Scientist: The target is a plastocyanin-like domain-containing protein from Actinomycetes: MGELTSIGYNGQPLRPPFRPVSPPEPVLVDLTALFPREPHRTGRYHPHGLQMHKVVNGTLSCWGLCEQGDWWGLVTYDISYGPKRKAVTHWVPAWTLKRT

The starting nanobody, numbered sequentially, is: QVQLVESGGGLVQPGGSLRLSCAASGFTISTYVLGWFRQDPGKEREFVAALNGIFGETAYADSVKGRFTISRDNAKNTLYLQMNNPKPEDTAVYYCARQRRSSRYLGIEYFHYWGQGTQVTVSS

Colleague: All structures and binding effects here are predictions from models, not measurements.

Scientist: In the binder's CDR2, Ile54 packs against target Trp63 and Trp71, and its backbone hydrogen-bonds to target Arg99. Does changing isoleucine 54 to valine improve, impair or maintain binding?

Colleague: It likely impairs it greatly. No reliable pose emerges, suggesting that the tryptophans need isoleucine's extra reach.

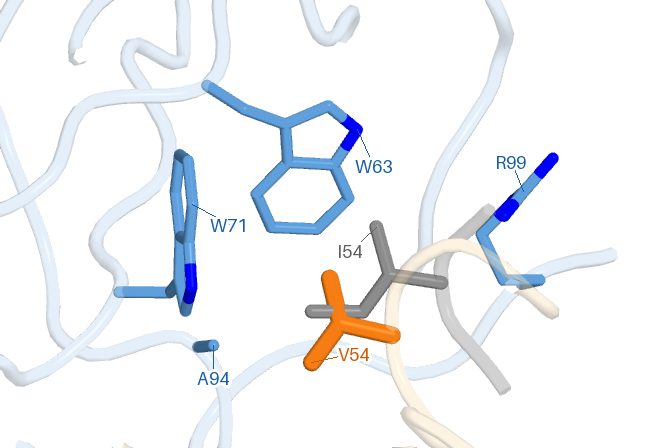
Isoleucine 54 to valine near target Trp63, Trp71 and Arg99, with the old side chain gray, the new orange and target residues blue. Each close-up shows one of several predicted models, with close polar atoms joined by dashes; only those that persist from model to model count as bonds in the text.

Scientist: Neighboring Phe55 rests against target Arg19, Trp63 and Trp71. Would phenylalanine 55 to leucine give me a better binder?

Colleague: No, a far worse one is predicted, with no convincing placement. Leucine is hydrophobic too, but probably cannot replace a flat ring against arginine and tryptophans.

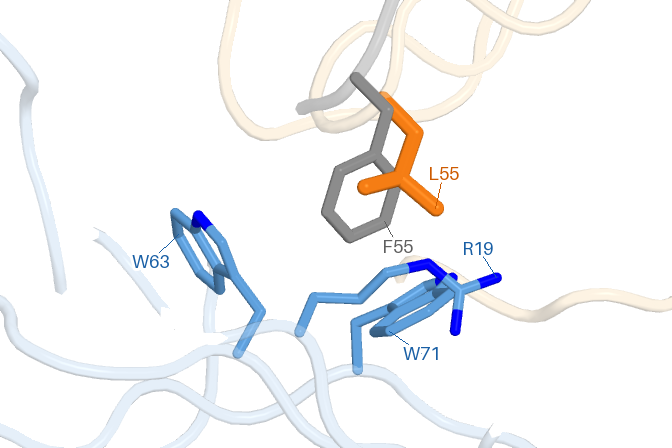
Phenylalanine 55 to leucine beside target Arg19, Trp63 and Trp71.

Scientist: CDR3's Ser102 makes a backbone-to-backbone hydrogen bond with target Trp71. Is serine 102 to glycine, together with phenylalanine 55 to aspartate, a gain-of-binding mutant?

Colleague: No, it loses heavily in prediction and finds no dependable pose. Losing the ring might suffice, though glycine could also loosen the loop.

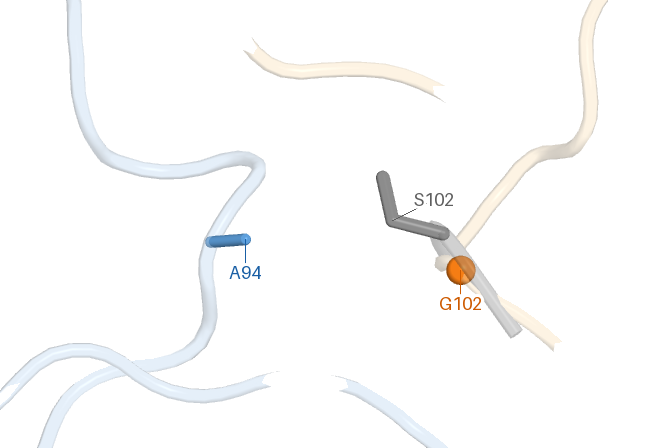
Serine 102 to glycine, overlaid on the earlier pose near target Ala94.

Scientist: CDR1's Thr28 only grazes target Lys98. If built, would threonine 28 to glutamate beat the starting design?

Colleague: Probably not; they'd be about even. Glutamate merely brushes target Lys98 and Arg99, forming no salt bridge despite their opposite charge.

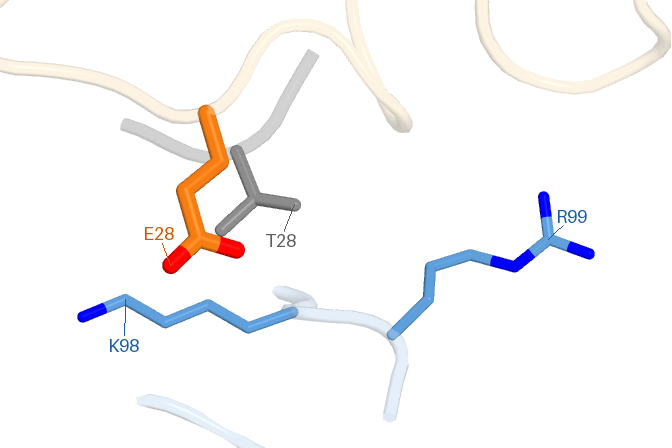
Threonine 28 to glutamate near target Lys98 and Arg99.

Scientist: At that same lightly touching position, does threonine 28 to glutamine hurt or help?

Colleague: It is predicted to help, giving the best design so far. Glutamine packs against target Lys98 and hydrogen-bonds to target Arg99's backbone. Its amide can donate a hydrogen bond, unlike glutamate's carboxylate, which may explain the difference.

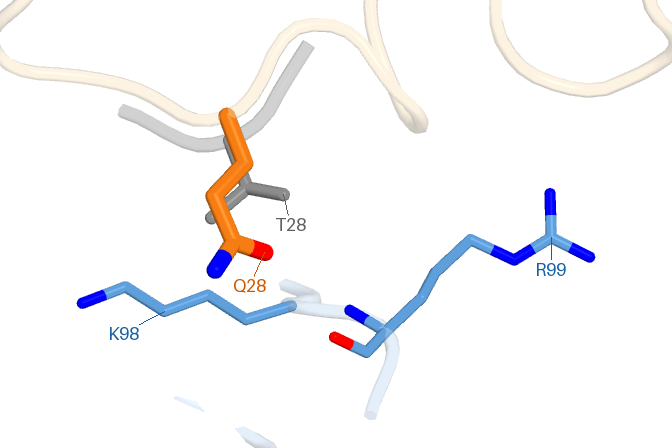
Threonine 28 to glutamine near target Lys98 and Arg99.

Scientist: With Gln28 kept, CDR2's Glu57 and Ala59 both lie against target Tyr9, and Glu57 forms a salt bridge with target Arg19. How would glutamate 57 to phenylalanine plus alanine 59 to glutamate affect binding?

Colleague: They likely impair it severely, leaving no trustworthy pose. The missing salt bridge or crowding near target Tyr9 could be responsible.

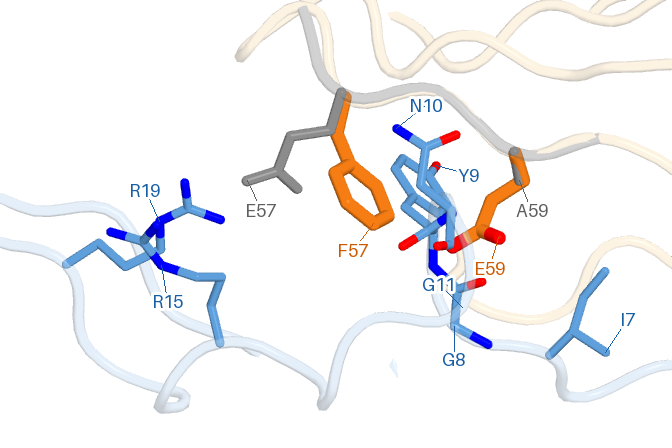
Glutamate 57 to phenylalanine and alanine 59 to glutamate, overlaid on the earlier pose near target Tyr9, Arg15 and Arg19.

Scientist: Ser102 still pairs with target Trp71's backbone. Would ordering serine 102 to proline get me a better binder?

Colleague: No, a worse one, by prediction. Proline keeps that bond and packs against target Trp95, while binder Ser103 gains a hydrogen bond to target Gly69's backbone. However, binder Thr31 loses its packing and hydrogen bond with target Leu97, which may outweigh those gains.

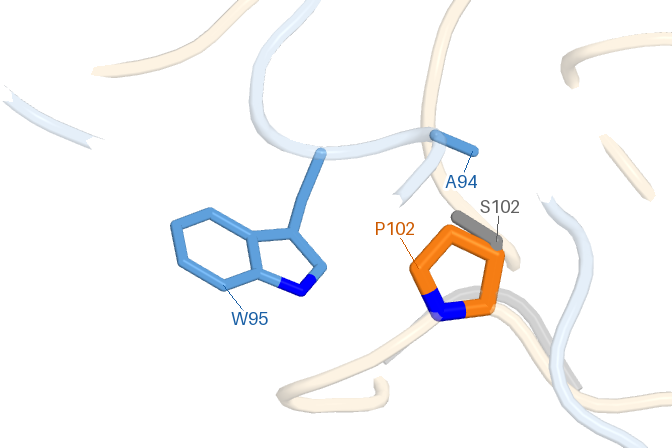
Serine 102 to proline near target Ala94 and Trp95.

Scientist: CDR2's Asn52 sits against target Tyr9, while CDR3's Ser103 skims target Tyr9, Gly69 and Asp70. Does asparagine 52 to leucine with serine 103 to glycine count as gaining binding?

Colleague: No, the predicted loss is large, and the pose becomes uncertain. Both replacements remove polar groups that may steady the loops, but their effects cannot be separated.

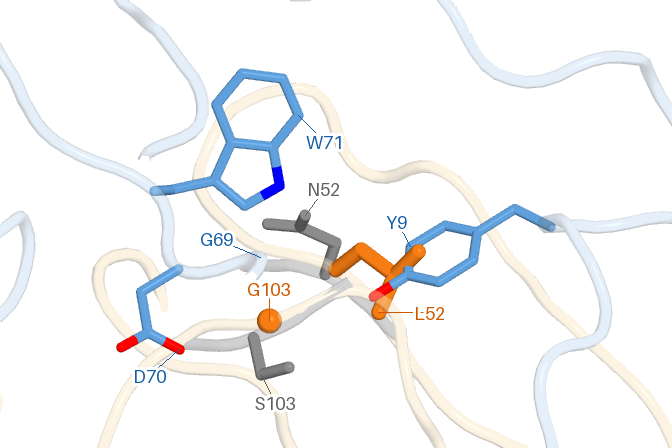
Asparagine 52 to leucine and serine 103 to glycine, overlaid on the earlier pose near target Tyr9, Gly69 and Asp70.

Scientist: CDR3's Leu106 also touches target Tyr9. Would leucine 106 to phenylalanine beat the best design so far?

Colleague: Probably not; they'd be roughly level. Phenylalanine makes no consistent target contact, so leucine's packing seems dispensable.

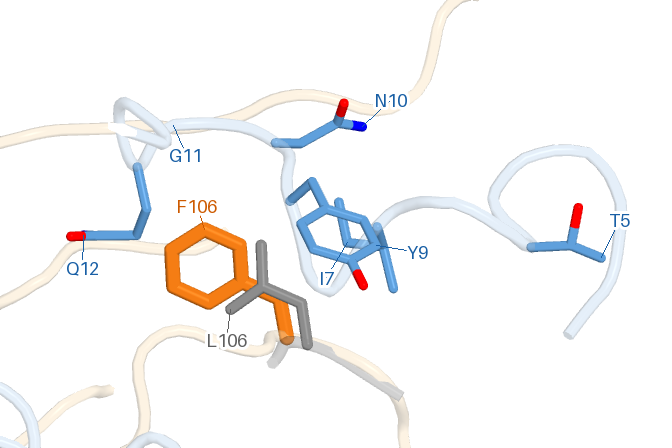
Leucine 106 to phenylalanine near target Tyr9, Asn10 and Gln12.

Scientist: CDR3's Arg104 lies against target Leu14, Leu65 and Gly69, and pairs backbones with that glycine. Does arginine 104 to glycine hurt or help?

Colleague: It is expected to hurt badly, with no credible pose. Glycine offers the leucines no side chain, and its flexibility may undermine the backbone bond.

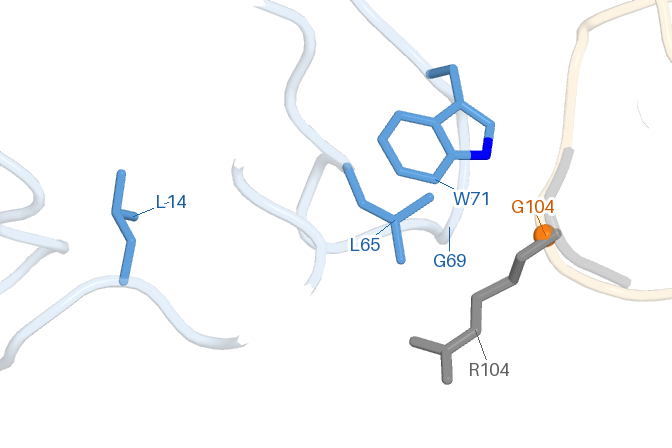
Arginine 104 to glycine near target Leu14, Leu65 and Gly69.

Scientist: CDR1's Thr31 packs against target Leu97 and Arg99 and hydrogen-bonds to Leu97's backbone. Estimate the effect of threonine 31 to isoleucine with arginine 104 to glutamine.

Colleague: The pair is predicted to improve binding, and both carry forward. Ile31 trades the Leu97 contacts for packing on target Trp95, while still touching Arg99. Gln104 keeps the backbone bond and packing at target Leu65 and Gly69, suggesting that positive charge is unnecessary there. Neither replacement can be credited alone.

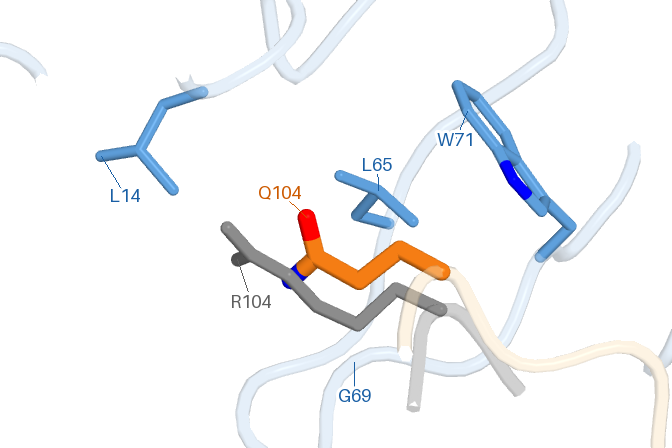
Arginine 104 to glutamine near target Leu14, Leu65 and Gly69.

Scientist: In this design, Ser102 retains its backbone bond to target Trp71. Would serine 102 to tyrosine make a better binder?

Colleague: No, the prediction is far worse, without a settled pose. Tyrosine may be too bulky where the backbones approach so closely.

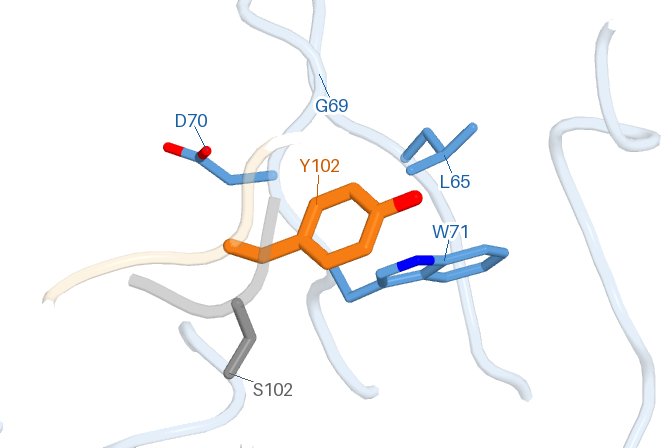
Serine 102 to tyrosine, overlaid on the earlier pose near target Leu65, Asp70 and Trp71.

Scientist: Should serine 102 to proline, now alongside Ile31 and Gln104, be considered a gain of binding?

Colleague: Yes, it gains in prediction and becomes the best design so far. The bond to target Trp71 survives, the pose shifts, and binder Tyr105 now packs against target Leu14. Proline may stiffen the loop usefully. Its earlier cost coincided with losing Thr31's contacts, which this design has already given up, possibly explaining the reversal.

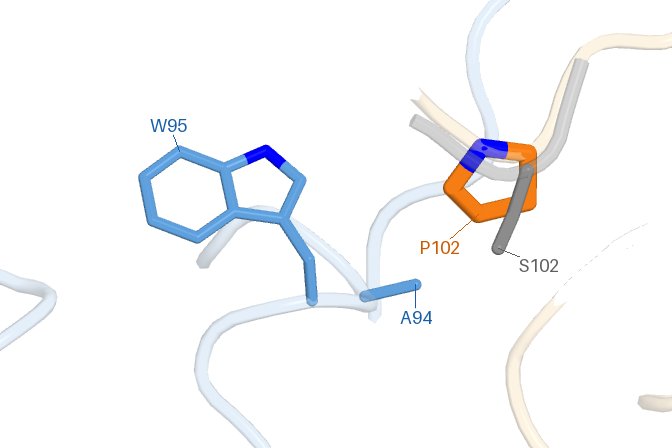
Serine 102 to proline near target Ala94 and Trp95.

Scientist: CDR1's Ser30 hydrogen-bonds through its backbone to target Arg99. Would serine 30 to aspartate outperform the proline design?

Colleague: Probably not; they'd be about even, so serine stays. Aspartate keeps the bond and packs against target Arg99, without a salt bridge. Binder Ile31 adds contacts with target Trp63 and Ala94, and binder Tyr105 with target Gly69. Why these bring no benefit is unclear.

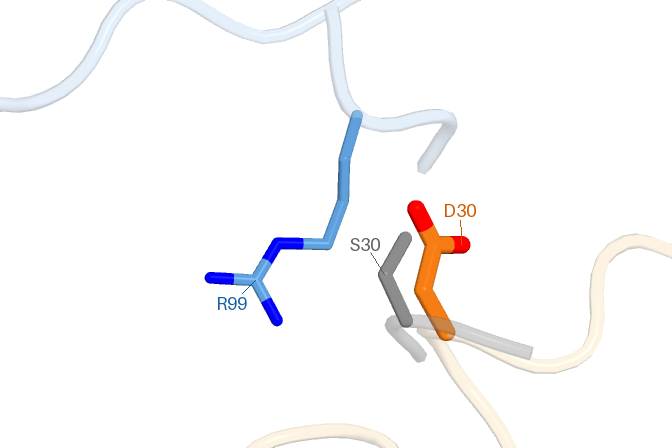
Serine 30 to aspartate beside target Arg99.

Scientist: Ile54 still meets target Trp63, Trp71 and Arg99. Say whether isoleucine 54 to proline hurts or helps.

Colleague: It hurts greatly in prediction, yielding no reliable pose. Like valine, proline probably falls short of the tryptophans, and it may also distort the backbone that bonds to target Arg99.

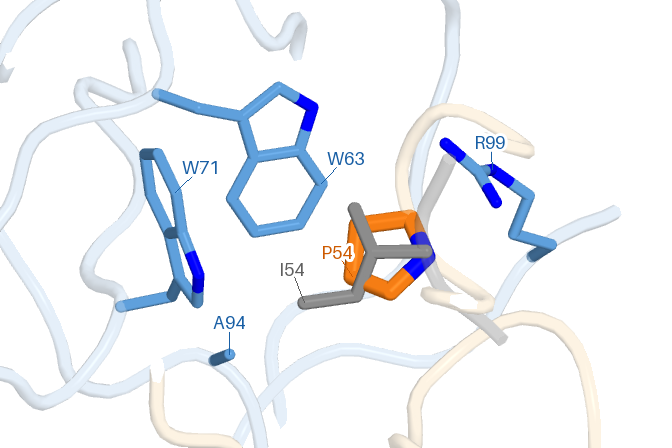
Isoleucine 54 to proline near target Trp63, Trp71 and Arg99.

Scientist: CDR2's Gly53 hardly reaches target Arg99, and CDR3's Tyr110 has no lasting target contact. Does glycine 53 to threonine plus tyrosine 110 to arginine improve, impair or maintain binding?

Colleague: It likely impairs it greatly. Arg110 gains a salt bridge with target Asp70 and a hydrogen bond to target Gln68's backbone, while Thr53 remains marginal. Binder Tyr105 picks up target Gly69, but binder Glu57 and Gln104 lose packing on target Arg15 and Leu14, respectively. Threonine might strain CDR2, though the contacts don't clearly explain so large a drop.

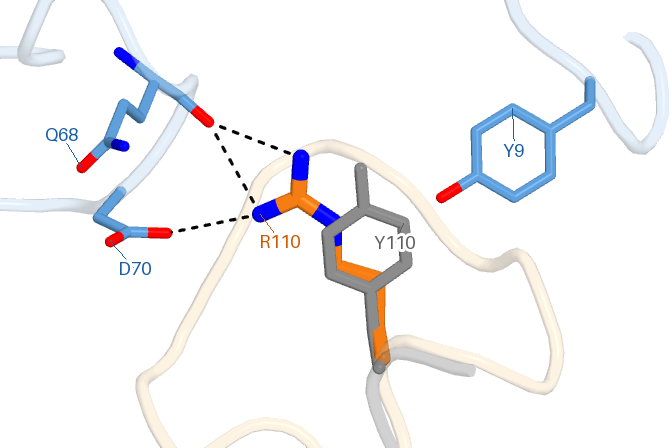
Tyrosine 110 to arginine near target Tyr9, Gln68 and Asp70.

Scientist: Which design is best overall?

Colleague: The one carrying Gln28, Ile31, Pro102 and Gln104: QVQLVESGGGLVQPGGSLRLSCAASGFQISIYVLGWFRQDPGKEREFVAALNGIFGETAYADSVKGRFTISRDNAKNTLYLQMNNPKPEDTAVYYCARQRRPSQYLGIEYFHYWGQGTQVTVSS

It is predicted to bind far better than the starting design, with moderate confidence in its interface.

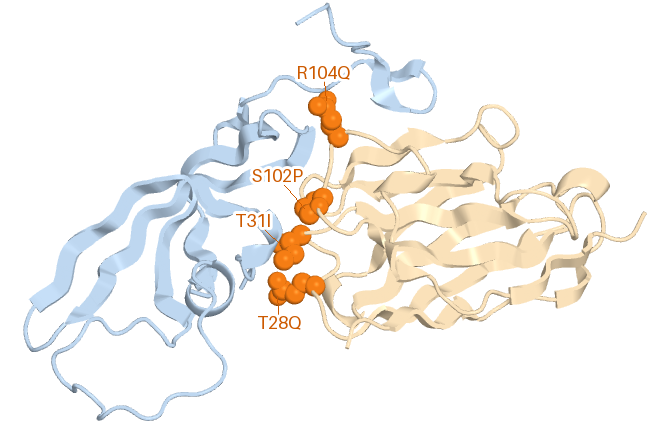
The final complex, with the target pale blue, the binder pale orange and changed side chains as orange spheres.

Scientist: What does this target want from a binder?

Colleague: The predictions favor hydrophobic CDR2 packing on target Trp63 and Trp71, with isoleucine at binder position 54 and an aromatic ring at 55. Nearby, the favored designs keep binder Glu57 paired with target arginine.

In CDR3, they favor backbone bonds from positions 102 and 104 to target Trp71 and Gly69. Position 102 suits a compact residue, with proline favored only alongside Ile31 and Gln104. Position 104 appears to need a side chain long enough to reach target Leu65, but no charge.

In CDR1, they favor glutamine at 28 against target Lys98 and Arg99, while acids at 28 or 30 add nothing. The predictions argue against shrinking 54 or 55, tyrosine at 102 and glycine at 104, and extra contacts alone do not guarantee a gain in predicted binding.